The surface covered by this binder lies around the Cys-Pro-Pro-Cys motif of a TlpA family protein disulfide reductase. It takes in the start of a helix, a neighbouring loop rich in glycine, a short stretch of strand and part of the N-terminal segment.

The target's sequence is: MRRLPWTCLALCAATAIASAQPRPVSRPPAGRAWDFSLPTLDGGRFVRLASLEGPVLVNFWSRDCPPCVTELPRLQRFADAHPAWTVLLVSTDAPAAATEFARRHDVRLPVLRPGGNVVALMRAAGNRGGALPFTVATRQARICEGQLGALSGADLRRIADACARAPGKPGAVAP

The binder, a 71-residue miniprotein, starts as: QDYENYVFISKKDLKEEIKEEVGKELSEEEFKKFLEFLKKDSKKYIYEDGEYYMIKKFENLKYIYLKMEKQ

Every structure and every effect on binding described here is computed, not measured. Each round alters the best design so far, called the template.

Round 1 makes Y6Q/F8L/I9L/E17L, three substitutions in the binder's first strand and one in its first helix. The starting design has no reliably modelled placement on the target, so the old residues have no known partners. With these substitutions, what we see is looser predicted binding. The variant also lacks a reliable placement, leaving no contacts to explain the result, and it is set aside.

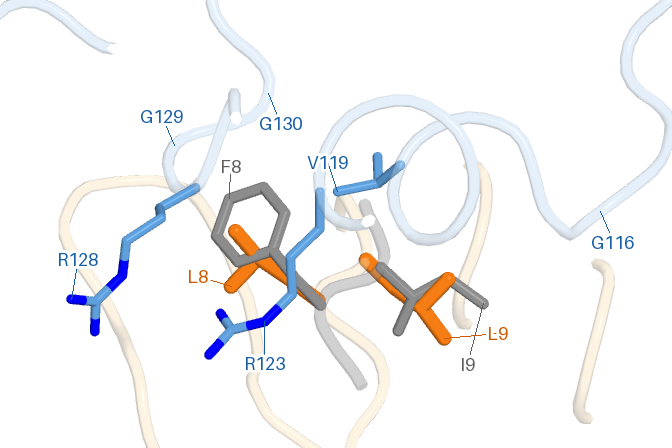
F8L and I9L near target Val119, Arg123, Arg128 and Gly129, with the designs superimposed, old side chains gray, new ones orange and target residues blue. These views use one predicted model apiece and draw its polar contacts as dashes; the text follows the consensus of the predictions, so the two can differ.

Round 2 takes E17L alone, again replacing a helix glutamate with no assignable contacts. Binding-wise, the variant is predicted to be greatly improved, and it becomes the template. The binder now has a defined position, with Leu17 lying against target Arg128 and Gly129. Leucine probably suits the hydrocarbon stem of the arginine and the exposed backbone of the glycine. Evidently the three strand substitutions of round 1, taken together, cancel this gain.

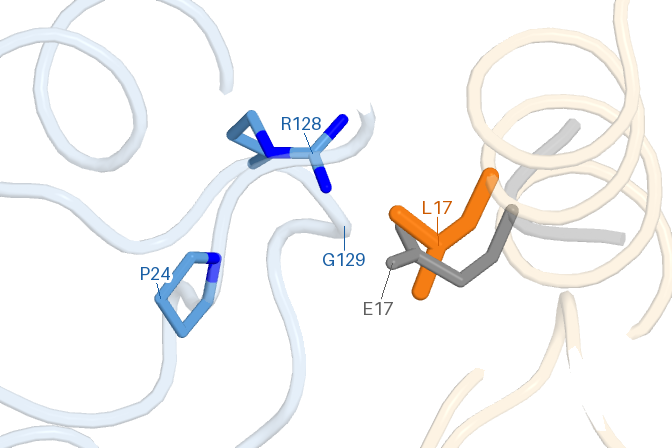
E17L with target Pro24, Arg128 and Gly129.

Round 3 tries F8H. Binder Phe8 rests on target Asp64, Cys65 and Pro66, and its backbone hydrogen-bonds to that of target Leu132. If this substitution is made, the binder is expected to bind worse. His8 keeps the backbone bond, still meets Cys65 and Pro66, and adds a hydrogen bond to the Asp64 backbone, but binder Tyr45 loses Pro66 and binder Tyr47 loses Asp64. A smaller, more polar ring seems a poorer match for this largely nonpolar patch.

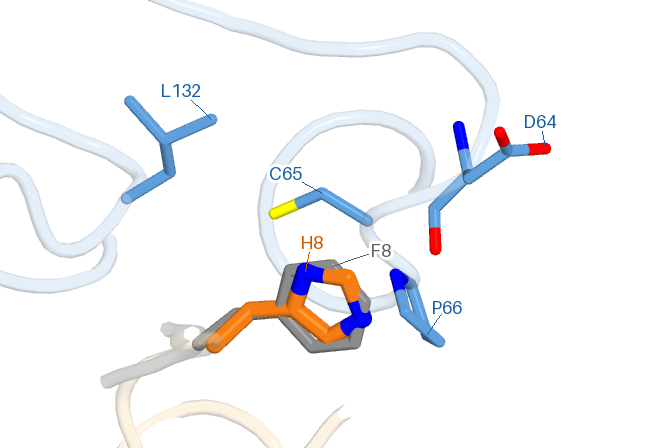
F8H with target Asp64, Cys65, Pro66 and Leu132.

Round 4 makes F58L in a binder loop, where the phenylalanine has no persistent partner on the target. The change seems to hurt predicted binding. Leu58 grazes target Val25 and binder Asn60 reaches target Pro22, while Tyr45 and Tyr47 again lose their contacts. Why a loop substitution should disturb those tyrosines is unclear.

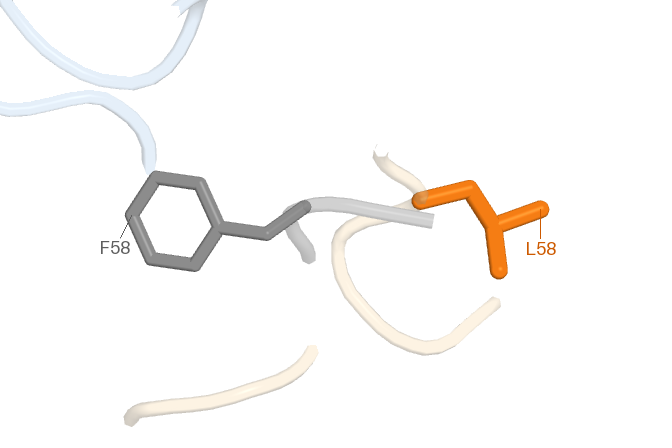
F58L with the designs superimposed and no target residue near enough to be drawn.

Round 5 introduces E4I/F8V. Binder Glu4, in a loop, only brushes target Ala150, while Phe8 covers Asp64 through Pro66. The model gives much looser binding, and the binder no longer finds a dependable position. Valine may be too short to cover the patch as the ring does, although its effect cannot be separated from that of E4I.

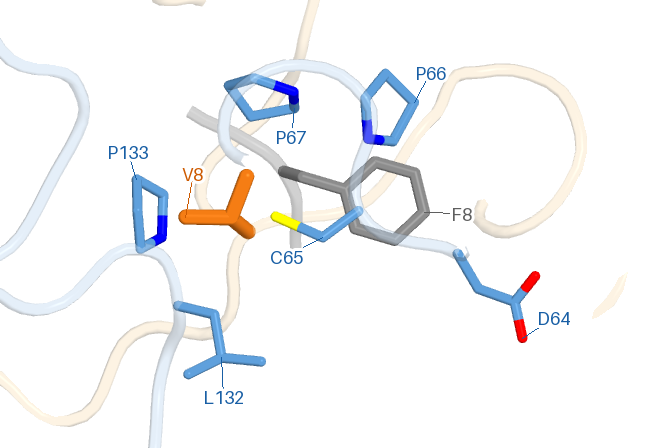
F8V with target Asp64, Cys65, Pro66, Pro67 and Leu132.

Round 6 combines V7Q/I9A/E20K/Y47S. In the first strand, Val7 contacts target Ala131 and Leu148, and Ile9 contacts Gly129 and Ala131. Glu20 in the first helix forms salt bridges with target Arg123 and Arg128, and Tyr47 in the second strand leans on Asp64 and hydrogen-bonds to its backbone. Predicted binding is severely impaired, with no trustworthy complex. Lost nonpolar contact and a positive charge placed near the arginines are both plausible causes, but neither is tested alone.

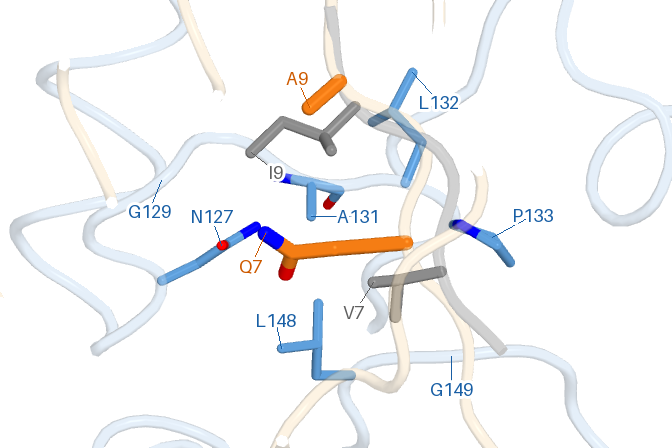
V7Q and I9A superimposed on the template's complex, with target Gly129, Ala131, Leu132 and Leu148.

Round 7 makes M54S in the third strand, where the methionine lies against target Pro67. With this substitution, the binder is expected to bind far worse. Its placement becomes uncertain. Small, polar serine probably cannot cover the proline ring, and it may also support the binder's own fold less well.

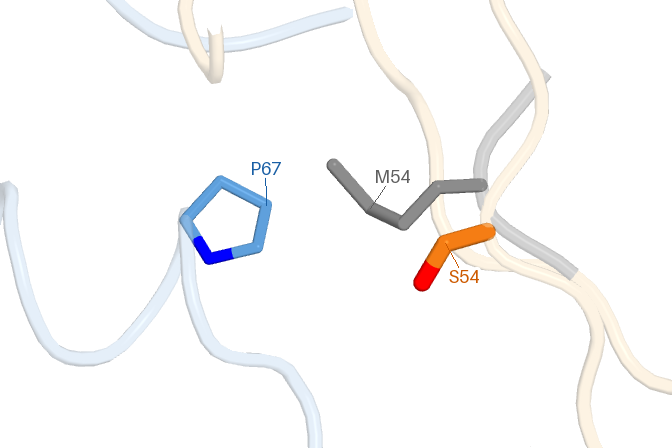
M54S with target Pro67.

Round 8 makes Y52F in the same strand, at a tyrosine with no lasting target contact. The change seems to help in the prediction, and it joins E17L in the template. Phe52 has no lasting contact either, so the contacts do not account for the gain. Removing the hydroxyl may make the ring easier to bury near the interface.

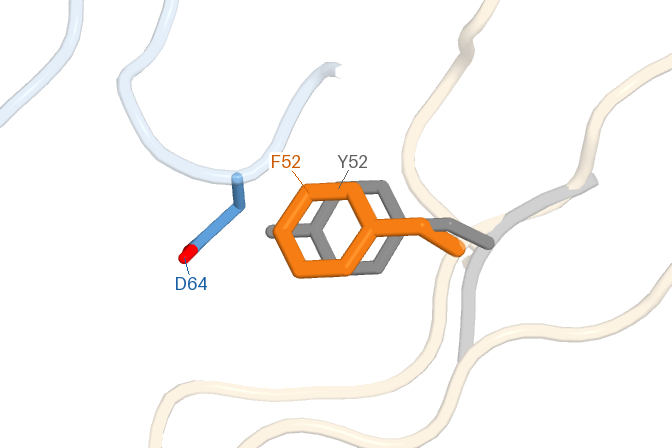
Y52F with target Asp64.

Round 9 tries F8R. In the current template, Phe8 touches target Asp64, Cys65, Pro66 and Leu132. If we introduce arginine, what we see is much looser modelled binding. Arg8 keeps Cys65 and the backbone bond to Leu132, and hydrogen-bonds to target Ser62, but it leaves Pro66 and the binder shifts. Binder Glu4 and Asp13 gain salt bridges with target Arg74 and Arg123, respectively, while Glu20 loses Arg123. As with histidine, new polar bonds apparently cannot replace the fit of the phenyl ring.

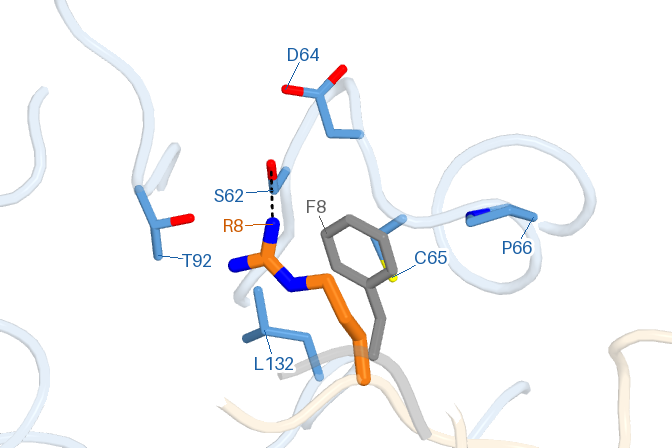
F8R with target Ser62, Asp64, Cys65, Pro66 and Leu132.

Round 10 pairs D13N/F58N. Asp13, in the first helix, lightly touches target Val119 and Gly129, and Phe58 now just reaches target Ser26. Binding-wise, the variant is computed to be improved, and both substitutions are carried forward. Asn13 adds a faint contact with target Gly130 and Asn58 one with Pro24, while binder Tyr3 loses target Thr70. These small differences neither explain the gain nor show which substitution supplies it.

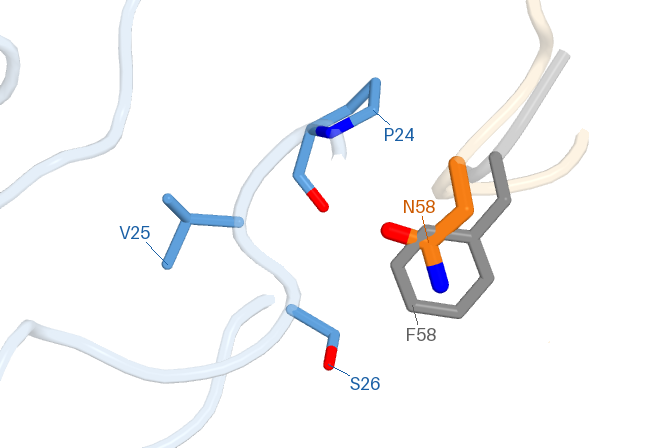
F58N with target Pro24, Val25 and Ser26.

Round 11 makes Y47K/D49V in the second strand. Tyr47 holds target Asp64 as before, and binder Asp49 sits close to that same negative charge. If both are replaced, the binder is predicted to bind about equally well, so the template stays. The binder shifts: Lys47 has no steady partner, Val49 meets target Pro66, Phe52 reaches Ser62 and Asp64, and Phe8 trades side-chain contact with Asp64 and Leu132 for Pro67. Relief of charge repulsion may offset the loss of the tyrosine.

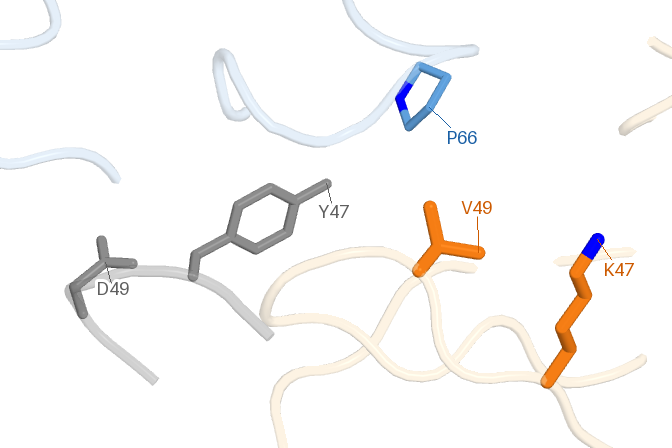
Y47K and D49V with target Pro66, the designs superimposed.

Round 12 introduces E4K/V22T/D49V/E59V. Glu4 and the helix residue Val22 have no persistent target contacts in this template, Asp49 is still near target Asp64, and the loop residue Glu59 skims target Pro24. The set seems to help predicted binding, and all four substitutions enter the template. Of the new residues only Val59 touches the target, and lightly, at Arg23. Phe52 and Phe8 rearrange much as in round 11, and Ile9 loses Ala131. Since both rounds contain D49V, removing the repulsion may be what lets Phe52 settle on Ser62 and Asp64, but the gain belongs to the group.

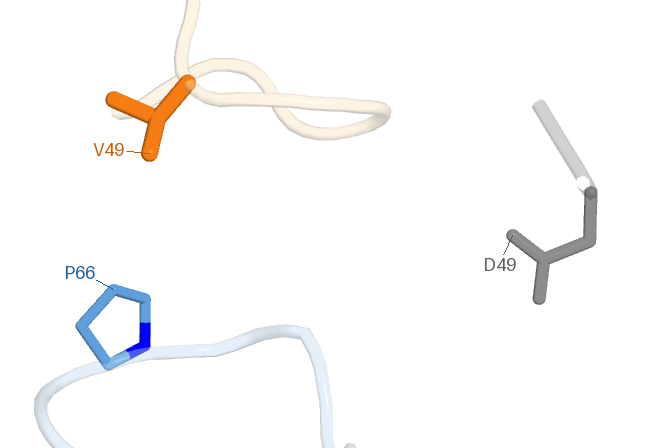
D49V with target Pro66, the designs superimposed.

Round 13 makes K32E in the second helix, at a lysine that does not engage the target. With the charge reversed, what we see is essentially steady predicted binding, and the substitution is not kept. Glu32 also stays clear of the target, which probably explains the tolerance. Elsewhere, binder Asn60 and Tyr63 pick up target Gln21 and Ala20 without evident benefit.

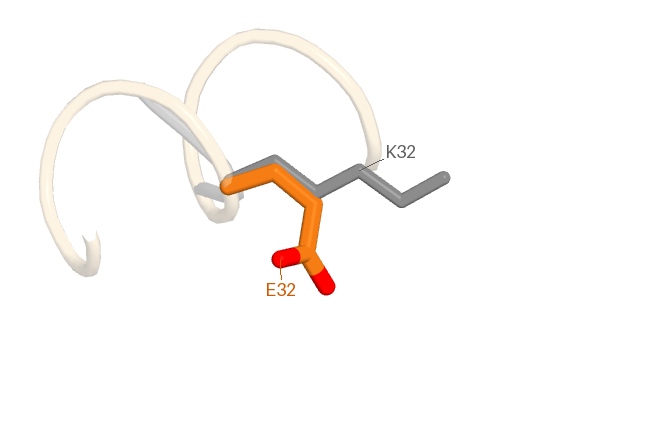
K32E with the designs superimposed and no target residue near enough to be drawn.

Round 14 combines F8W/I9T/V49L/Y63V. Phe8 now spans target Cys65, Pro66 and Pro67, and Ile9 rests on Gly129, while Val49 and the third-helix residue Tyr63 have no regular partners. Binding-wise, the variant is predicted to be badly impaired. Trp8 leaves the prolines, lying instead on Ser62, Asp64, Cys65 and Leu132. Thr9 only grazes the target, and although Leu49 and Met54 reach the prolines, Phe52 loses Ser62 and Leu132 and binder Lys57 loses its hydrogen bond to the Leu148 backbone. The larger ring may be displacing Phe52, though any of the substitutions could contribute.

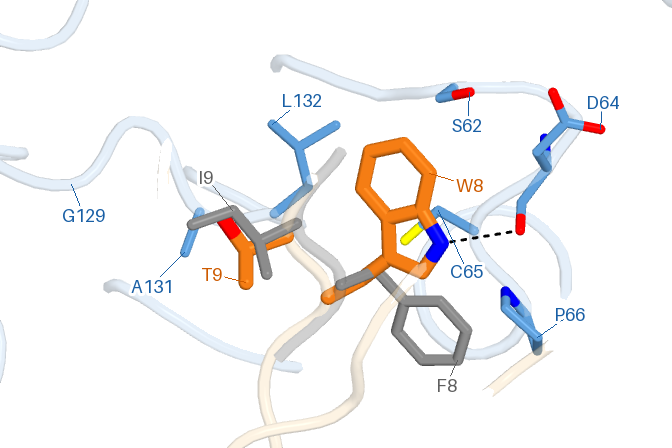
F8W and I9T with target Ser62, Asp64, Cys65, Pro66, Gly129 and Leu132.

Round 15 makes F8W/V59E, replacing the ring on Cys65, Pro66 and Pro67 and the valine that brushes target Arg23. With this pair, the binder is expected to bind far worse, and the template stands. Trp8 keeps the same partners as phenylalanine, and Glu59 loses only a marginal contact, so the contacts leave the size of the drop unexplained. Tryptophan is a suspect in both this round and round 14, but is never tested alone.

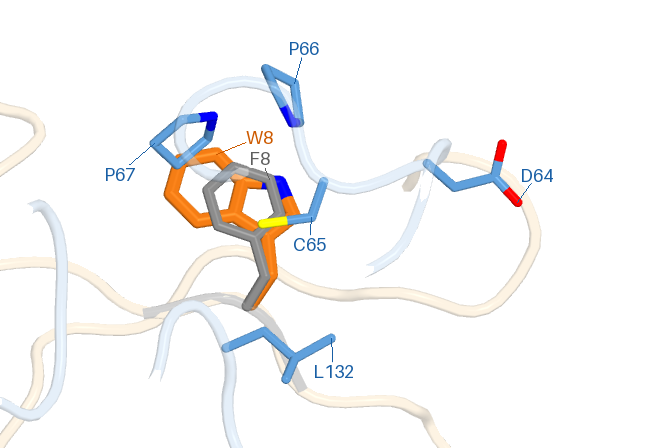
F8W with target Asp64, Cys65, Pro66, Pro67 and Leu132.

The best design overall comes from round 12 and carries E4K/D13N/E17L/V22T/D49V/Y52F/F58N/E59V. It has a confidently modelled interface and is predicted to bind far better than the start.

Its sequence is: QDYKNYVFISKKNLKELIKEETGKELSEEEFKKFLEFLKKDSKKYIYEVGEFYMIKKNVNLKYIYLKMEKQ

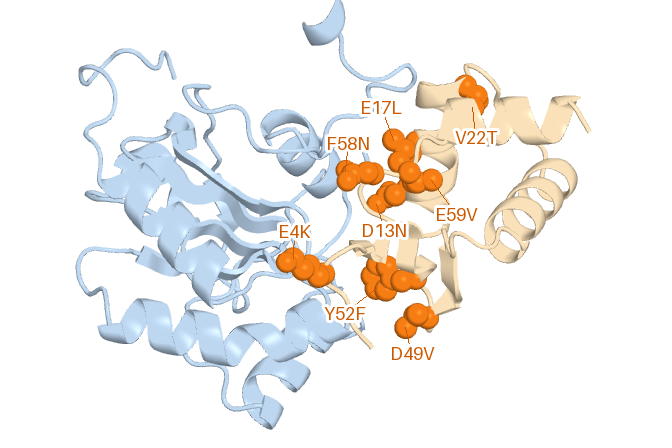
The whole final complex, with the target pale blue, the binder pale orange and side chains that differ from the start as orange spheres.

For this target, the predictions favor a binder strand that hydrogen-bonds to the Leu132 backbone and places phenylalanine at position 8, over Cys65, Pro66 and Pro67. Nonpolar neighbours extend the contact, with binder Tyr3 on the same prolines, Val7 on Ala131 and Leu148, and Ile9 on Gly129. In the first helix, they favor leucine at 17 against target Arg128 and Gly129, alongside acidic residues: Glu20 pairs with Arg123 and Arg128, and Glu21 with Arg128. Phenylalanine is preferred to tyrosine at 52, where it finally rests on target Ser62, Asp64 and Leu132, and binder Lys57 bonds to the Leu148 backbone. Less certainly, they favor an uncharged residue at 49, near target Asp64.

The predictions argue against histidine or arginine at 8, and every variant with leucine, valine or tryptophan there also fares worse, though always with other substitutions present. They also disfavor serine at 54, even though Met54 has no steady target contact in the final model, as well as leucine at 58 and the simultaneous loss of the contacts at 7, 9, 20 and 47.